# An antibody interface with a carrier domain-containing protein

The target's N-terminal methionine reaches between the antibody's variable domains and lies against framework residues of both. It belongs to a carrier domain-containing protein from Spirochaetota, whose nearby helices and loops complete the site. The binder is an Fv with a heavy chain (HC) and a light chain (LC).

Target sequence: MNPSEKDIEQFIIIRDIISKVTKINKDEIMINSRLYEELKVDPFYSAEIKLLIEEAFHVAINDIEVMNVANIRDIIEIVNEYLQSPDSDFD

Starting design: VH: QVQLVQSGAEVKKPGASVKVSCRASGYTITDFYISWVRQAPGQGLEWMGWIYPKERIPDYSQKLQGRVTMTTDTSTNTVYMELRTLQSDDTAVYYCARDPPESVDVDNEPYELVWGQGTTVTVSS VL: DVVMTQSPLSLPVTLGQPASISCRSSQSRRRSDSNTYRNWFQQGPGQSPRRLIYKLSNRASGVPDRFSGSGSGTDFTLKISRVEAEDVGVYYCMQVYNLLFTFGGGTKVEIK

Co-folded model of the target and the binder:
């Protein structure tokens, strides 16, 4: 019953990005914390957070795919979809 | 020899809290993930959450988020699980378990998953 | 949320005969590494659970070679080639997917 080290590393990166942009204490940010309803992340920061995640993972995430993101677990799933299909967007 | 020894059985009333201890011997708790799993009478296993003390990263099941807290005390090599606002359906045996990191268990015979003996918590009016 | 559907719920078996238990994950997407995080547990009466299979098909230390795990996609299976009396108990599948830990509902194996 051990989480993947890869997934933990991704969580830490995403959590630290959110904390840096929003100033929310990183110890309050959990994998299943609801970003808008529980953590009260201001949607004003969403574009900057997305950009920093794209830079950190070297991916280009479609805005439509992030529409229903509720927590960091959803972000990890999206990032891994792009990492597993690196040629899928544009050449 | 790696062992996890849990605190004794507890009887609680609805609305109370319980704090179960899990004391490790044979290794240092900051080196491994600790999971908590519970089992209601006659029911299956339910994952409650885990903590990685080295990085201070807990994750709790969505069902228990807001009612559960997992903490560590490195001076006593002990992990704690506290469940608040108890109801009768929280009656269960509570287990702690240590699982080696993926990087240690690379298909050789490294460390085994170790379970505590379980702690019975009964919630009754 | 991910649901693990385990079947059968009850499995009466004749000694020396094979047994098979299956698990299906409800996730609609599959990561290339998802099979690495699939486990089988056994729990005897009044005992703590123990791991039989990890990373889909690897036997844990001390587990007899009559136990084997396999699977593909969202489905995975535990097989016992020849059931022995000591194999009675409840078997649980478990999966970790995107940091989400899910147990199956259990299969009670008993000798008929």

Every structure here, and every gain, loss or tie, is a computational estimate rather than a measurement. Numbering is sequential along each chain. Binder residues carry HC or LC, and unprefixed residues are the target's. Each candidate is built on and compared with the incumbent, the best design so far.

## The light-chain loops

The first candidate carries LC R31H in CDR-L1. The arginine forms a salt bridge with D7 and rests against N80, though it also lies near the positive K6. Predicted association with the target is disfavored relative to the incumbent. The histidine only grazes E77 and E81, and LC R29 loses its salt bridge to E81. Removing a positive partner for this acidic surface without supplying another probably explains the loss.

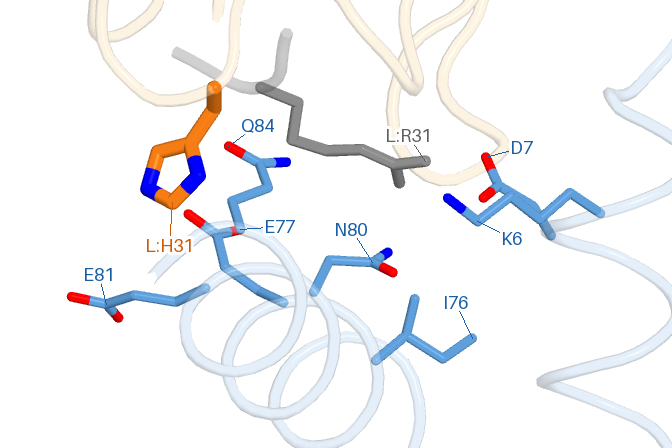
LC R31H, with the old side chain gray, the new one orange and target residues, including D7, E77 and E81, blue. Throughout, dashed lines are the polar contacts of just the one model drawn; the description keeps to bonds found in a majority of the models.

In LC R29H/L99K, the arginine being replaced pairs with E81, while the CDR-L3 leucine contacts P3, D7, I8 and I31 and makes a backbone hydrogen bond to R73. All told, this variant is predicted to bind far more weakly. No reliable placement emerges. Burying lysine's charge among isoleucines is a plausible cost, but so is losing the salt bridge.

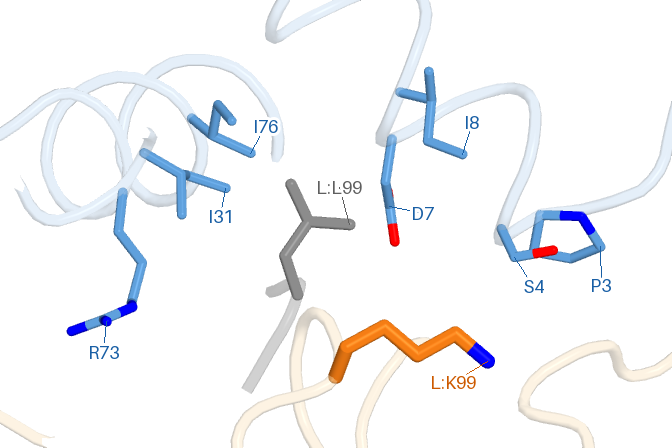
LC L99K with target residues including P3, D7, I8 and I31.

LC F101Y adds a hydroxyl to a CDR-L3 ring lying against M1, N2 and P3. Against the incumbent, modelled binding is roughly a tie, and the substitution is not kept. The antibody shifts: the tyrosine has no persistent contact, while HC Y52 and HC I57 reach I8. These gains may offset a looser hold on the N-terminus.

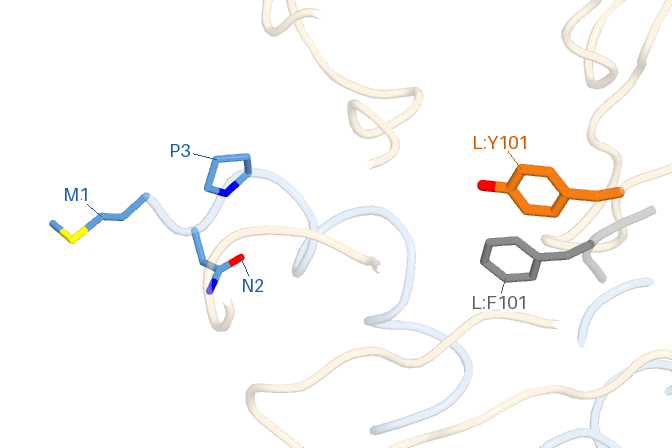
LC F101Y beside target M1, N2 and P3.

## Around P3 and E77

HC Y33Q comes with LC Y97P. The first tyrosine, in CDR-H1, rests on P3, and the second, in CDR-L3, hydrogen-bonds to E77. For this binder, computed association is strongly disfavored relative to the incumbent. Its position on the target is uncertain. Proline cannot donate that hydrogen bond and may distort the loop, although its effect cannot be separated from losing the HC ring.

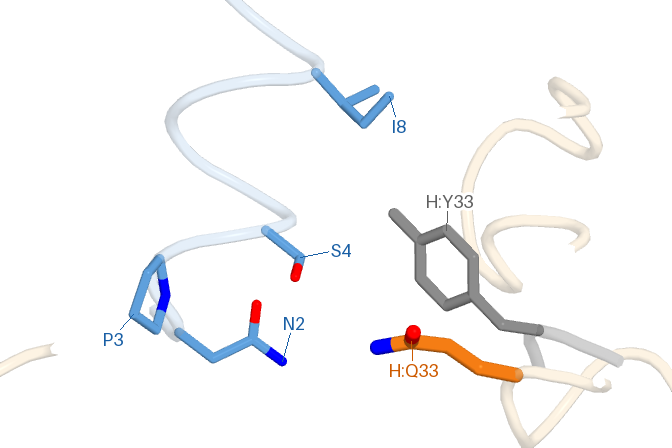
HC Y33Q near target N2, P3, S4 and I8.

The next candidate combines HC S103G with LC R30K/V96T/Y97T. Apart from the tyrosine's bond to E77, the original contacts are faint: HC S103 with E5, LC R30 with Q84, and LC V96 with N2 and P3. Overall, the variant is expected to bind more weakly. It yields no dependable structure, so losing the E77 bond is only a possible cause.

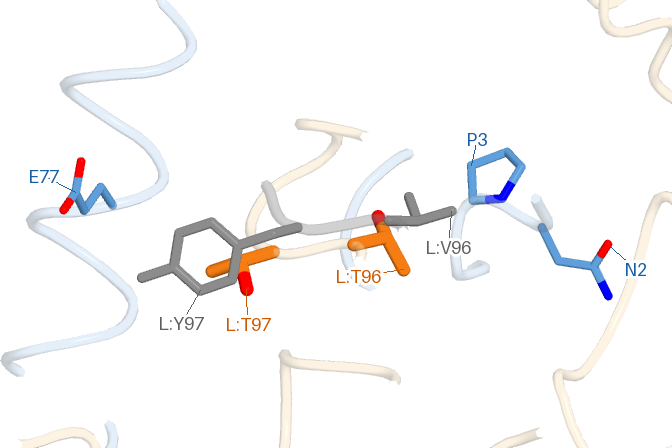
LC V96T/Y97T with target N2, P3 and E77.

LC Y97V changes that hydrogen-bonding tyrosine alone. In predicted binding, the advantage goes to the incumbent. Valine keeps no steady hold on the target, and the antibody moves, with HC Y33 trading P3 for S4 and HC V37 leaving M1. A short, nonpolar side chain apparently cannot replace tyrosine's reach to the carboxylate.

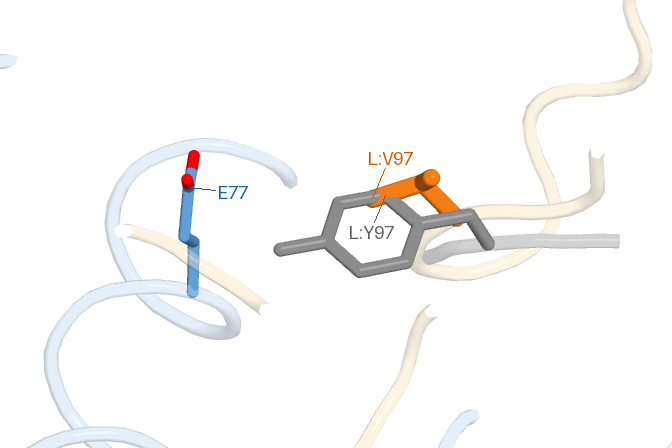
LC Y97V and target E77.

HC Y33F/S103A with LC Y97L/L99F alters, respectively, the contact with P3, the faint touch on E5, the bond to E77 and the packing around I8 and I31. Modelled association is about on par with the incumbent, which remains the starting design. In a shifted arrangement, HC F33 meets N2, P3 and I8, and LC F99 meets P3, D7, I31 and I76. Neither HC A103 nor LC L97 makes lasting contact. The new aromatic packing may compensate for the missing E77 bond.

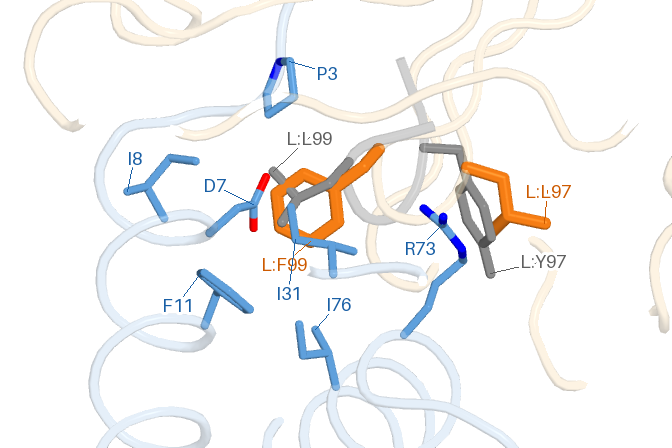
LC Y97L/L99F with target residues including P3, D7, I31 and I76.

## Beside M30 and R73

HC P58L/P101R replaces a CDR-H2 proline that brushes M30 and a CDR-H3 proline that brushes N2 and E5. All told, the variant is predicted to bind more strongly, and it becomes the incumbent. The leucine settles against M30 and the arginine against S4. HC I57 gains I31, though HC D99 loses its hydrogen bonds to the backbone of M1 and N2. Longer side chains or freer loops could be responsible, and neither substitution can be credited alone.

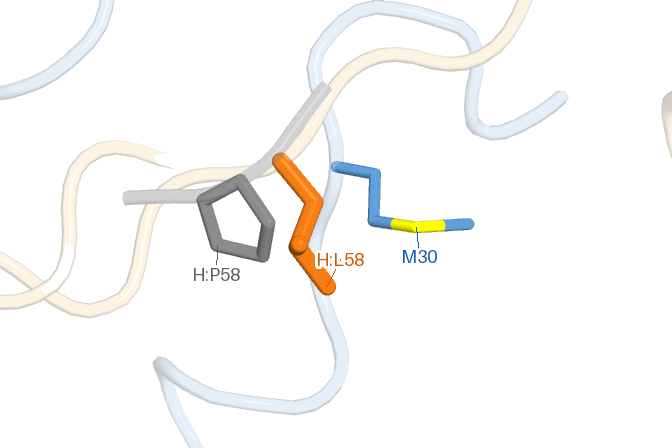
HC P58L beside target M30.

LC L100Q changes a CDR-L3 leucine lying against R73. In computed binding, the advantage goes to the variant, which is carried forward. Glutamine also lies against R73, while HC W50 regains P3 and HC D99 recovers its bond to the M1 backbone. An amide may suit a charged neighbor better, but the local contacts do not explain the gain.

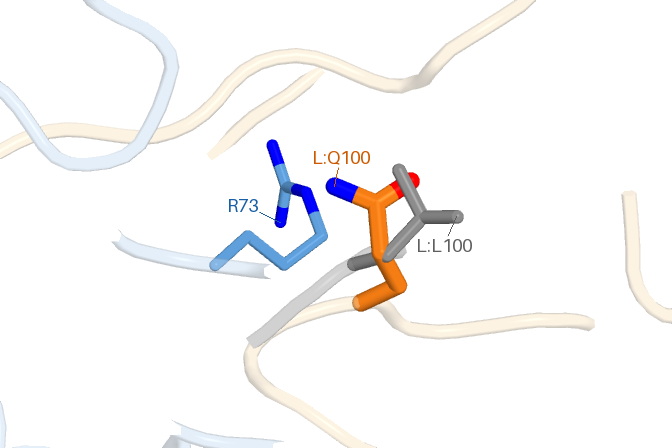
LC L100Q beside target R73.

## The cradle around the N-terminus

HC D99T accompanies LC R30N/V96L/L99N. The CDR-H3 aspartate holds the M1 backbone and contacts N2. LC R30 skims Q84 and S85, LC V96 rests on P3, and LC L99 meets D7, I8 and I31. Predicted association is heavily disfavored relative to the incumbent. No trustworthy arrangement is found. Removing a carboxylate from the N-terminus and putting an amide among isoleucines are both plausible penalties.

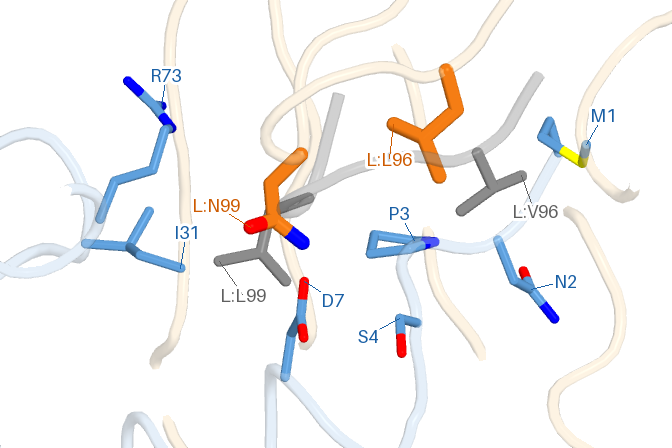
LC V96L/L99N with target residues including M1, P3, D7 and I31.

Next comes HC Y33D/D59S/D99Y with LC R30K. In the incumbent, HC Y33 covers N2, P3 and I8, HC D59 contacts I31 and pairs with R73, HC D99 holds M1 and N2, and LC R30 skims Q84 and S85. Overall, this variant is expected to bind far more weakly. The antibody shifts, HC D33 and HC Y99 lack stable contacts, and HC S59 and LC K30 merely graze I31 and Q84, respectively. Losing several anchors together probably accounts for the drop.

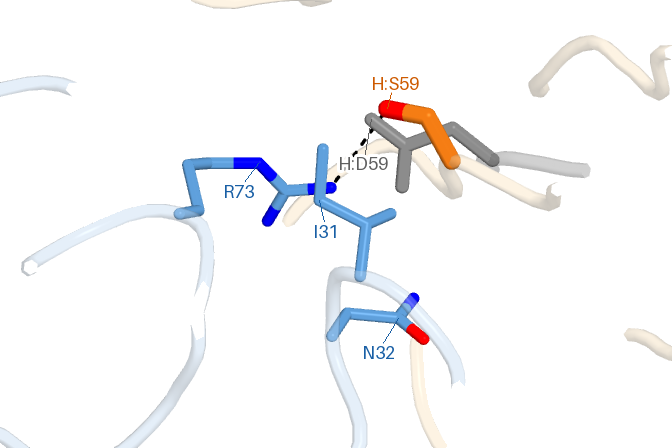
HC D59S with target I31, N32 and R73.

## The helical face and its rim

HC L113Q joins LC R31H/N35R/L99F. The HC leucine scarcely reaches M1. LC R31 pairs with D7 and E77 and contacts N80 and Q84, LC N35 hydrogen-bonds to D7 and N80, and LC L99 meets D7, I8 and I31. Predicted binding favors the variant, which becomes the incumbent.

LC R35 now forms the D7 salt bridge and rests on N80, while LC F99 extends the leucine's contacts to F11 and I76. HC Q113 and LC H31 touch the target only lightly. LC R31H, unfavorable alone, may be tolerated because another arginine takes over at D7. The larger ring probably fills the hydrophobic patch better, although no substitution's share is isolated.

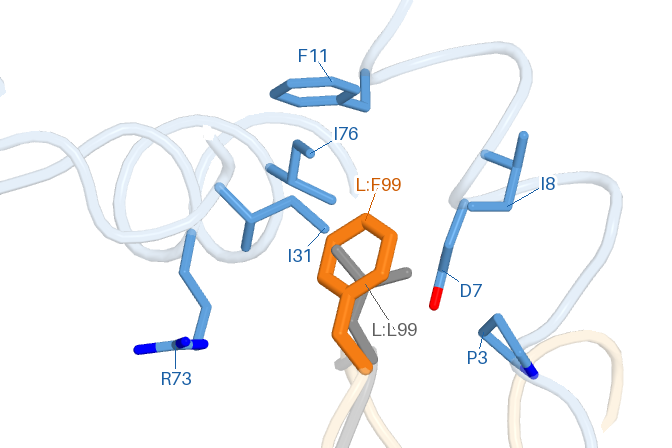
LC L99F with target residues including I8, F11, I31 and I76.

LC H31R/R35N/Y37D/F99L reverses those light-chain substitutions, affecting the histidine near E81 and Q84, the arginine at D7 and the ring in the patch. It also replaces a CDR-L1 tyrosine resting on S4. Modelled association is disfavored relative to the incumbent. LC R31 resumes pairing with D7, but LC N35 and LC D37 make no steady contact, and LC L99 misses F11 and I76. With the salt bridge restored, lost aromatic packing or added negative charge seems the likelier cause.

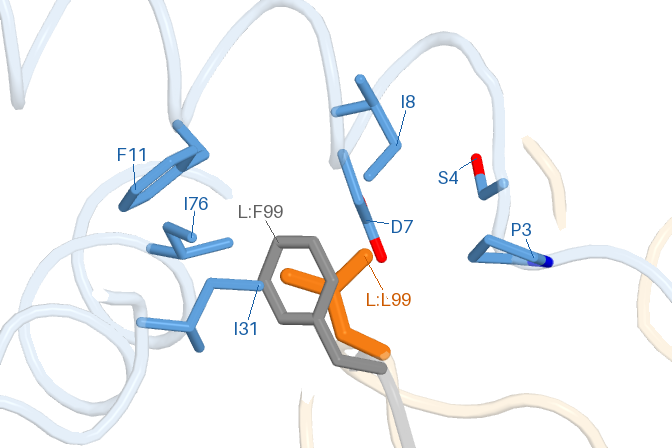
LC F99L with target residues including D7, F11, I31 and I76.

HC L58K replaces the leucine lying against M30. All told, the variant is predicted to bind about as well as the incumbent, and leucine stays. Lysine also contacts M30, and LC H31 gains a hydrogen bond to E77. Presumably lysine's hydrocarbon stem supplies the packing while its charge remains in solvent.

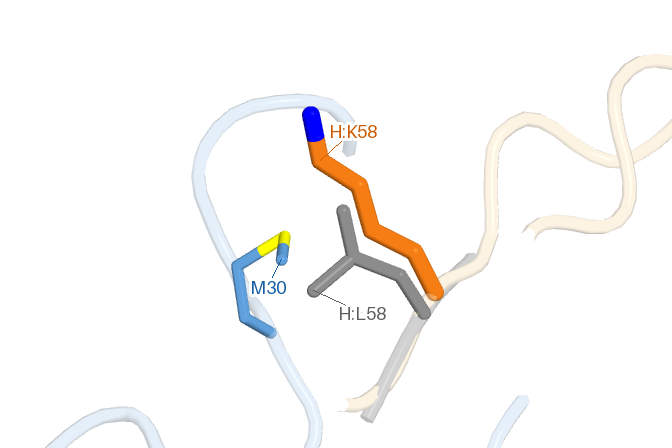
HC L58K beside target M30.

LC H31R/R35N/Y37D/Q100L again changes the residues facing E81, D7 and S4, now along with a glutamine that only brushes R73. In computed binding, the advantage lies with the incumbent. LC R31 pairs with E77, LC N35 hydrogen-bonds to K6, LC L100 rests on R73 and LC D37 has no lasting contact. Keeping LC F99 is not enough, perhaps because the D7 salt bridge and the tyrosine's packing on S4 are both gone.

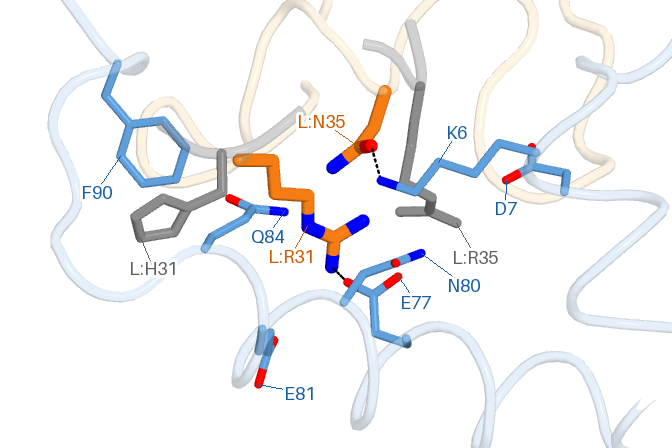
LC H31R/R35N with target residues including K6, D7, E77 and N80.

## The whole interface

The best design carries HC P58L/P101R/L113Q and LC R31H/N35R/L99F/L100Q. Its interface is confidently modelled, and its predicted binding is far better than that of the starting design.

Final design: VH: QVQLVQSGAEVKKPGASVKVSCRASGYTITDFYISWVRQAPGQGLEWMGWIYPKERILDYSQKLQGRVTMTTDTSTNTVYMELRTLQSDDTAVYYCARDPRESVDVDNEPYEQVWGQGTTVTVSS VL: DVVMTQSPLSLPVTLGQPASISCRSSQSRRHSDSRTYRNWFQQGPGQSPRRLIYKLSNRASGVPDRFSGSGSGTDFTLKISRVEAEDVGVYYCMQVYNFQFTFGGGTKVEIK

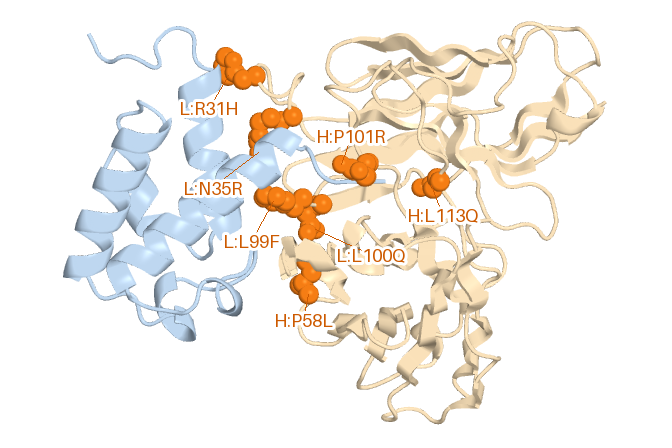
The final complex, with the target pale blue, the binder pale orange and side chains that differ from the start as orange spheres.

The predictions favor a binder that encloses M1 in nonpolar side chains, here HC V37, HC W115, LC F41, LC M94, LC F101 and LC F103, with HC D99 bonding to its backbone. Aromatic rings at HC positions 33 and 50 and LC position 37 cover the stretch from N2 to S4. The patch formed by I8, F11, I31 and I76 appears to suit a large hydrophobe at LC position 99, with HC I57 alongside.

Around this core, the favored design matches charges and hydrogen bonds: a CDR-L1 arginine for D7, HC D59 for R73, HC R56 for D27 and LC Y97 for E77. Glutamine is preferred to leucine at LC position 100, while HC position 58 accepts leucine or lysine against M30.

The predictions argue against leaving D7 without a positive partner or shortening LC Y97 without compensation. They also disfavor candidates with polar residues at LC position 99 or HC position 33, aspartate at LC position 37, or a replacement for HC D99, though these warnings rest on combined substitutions.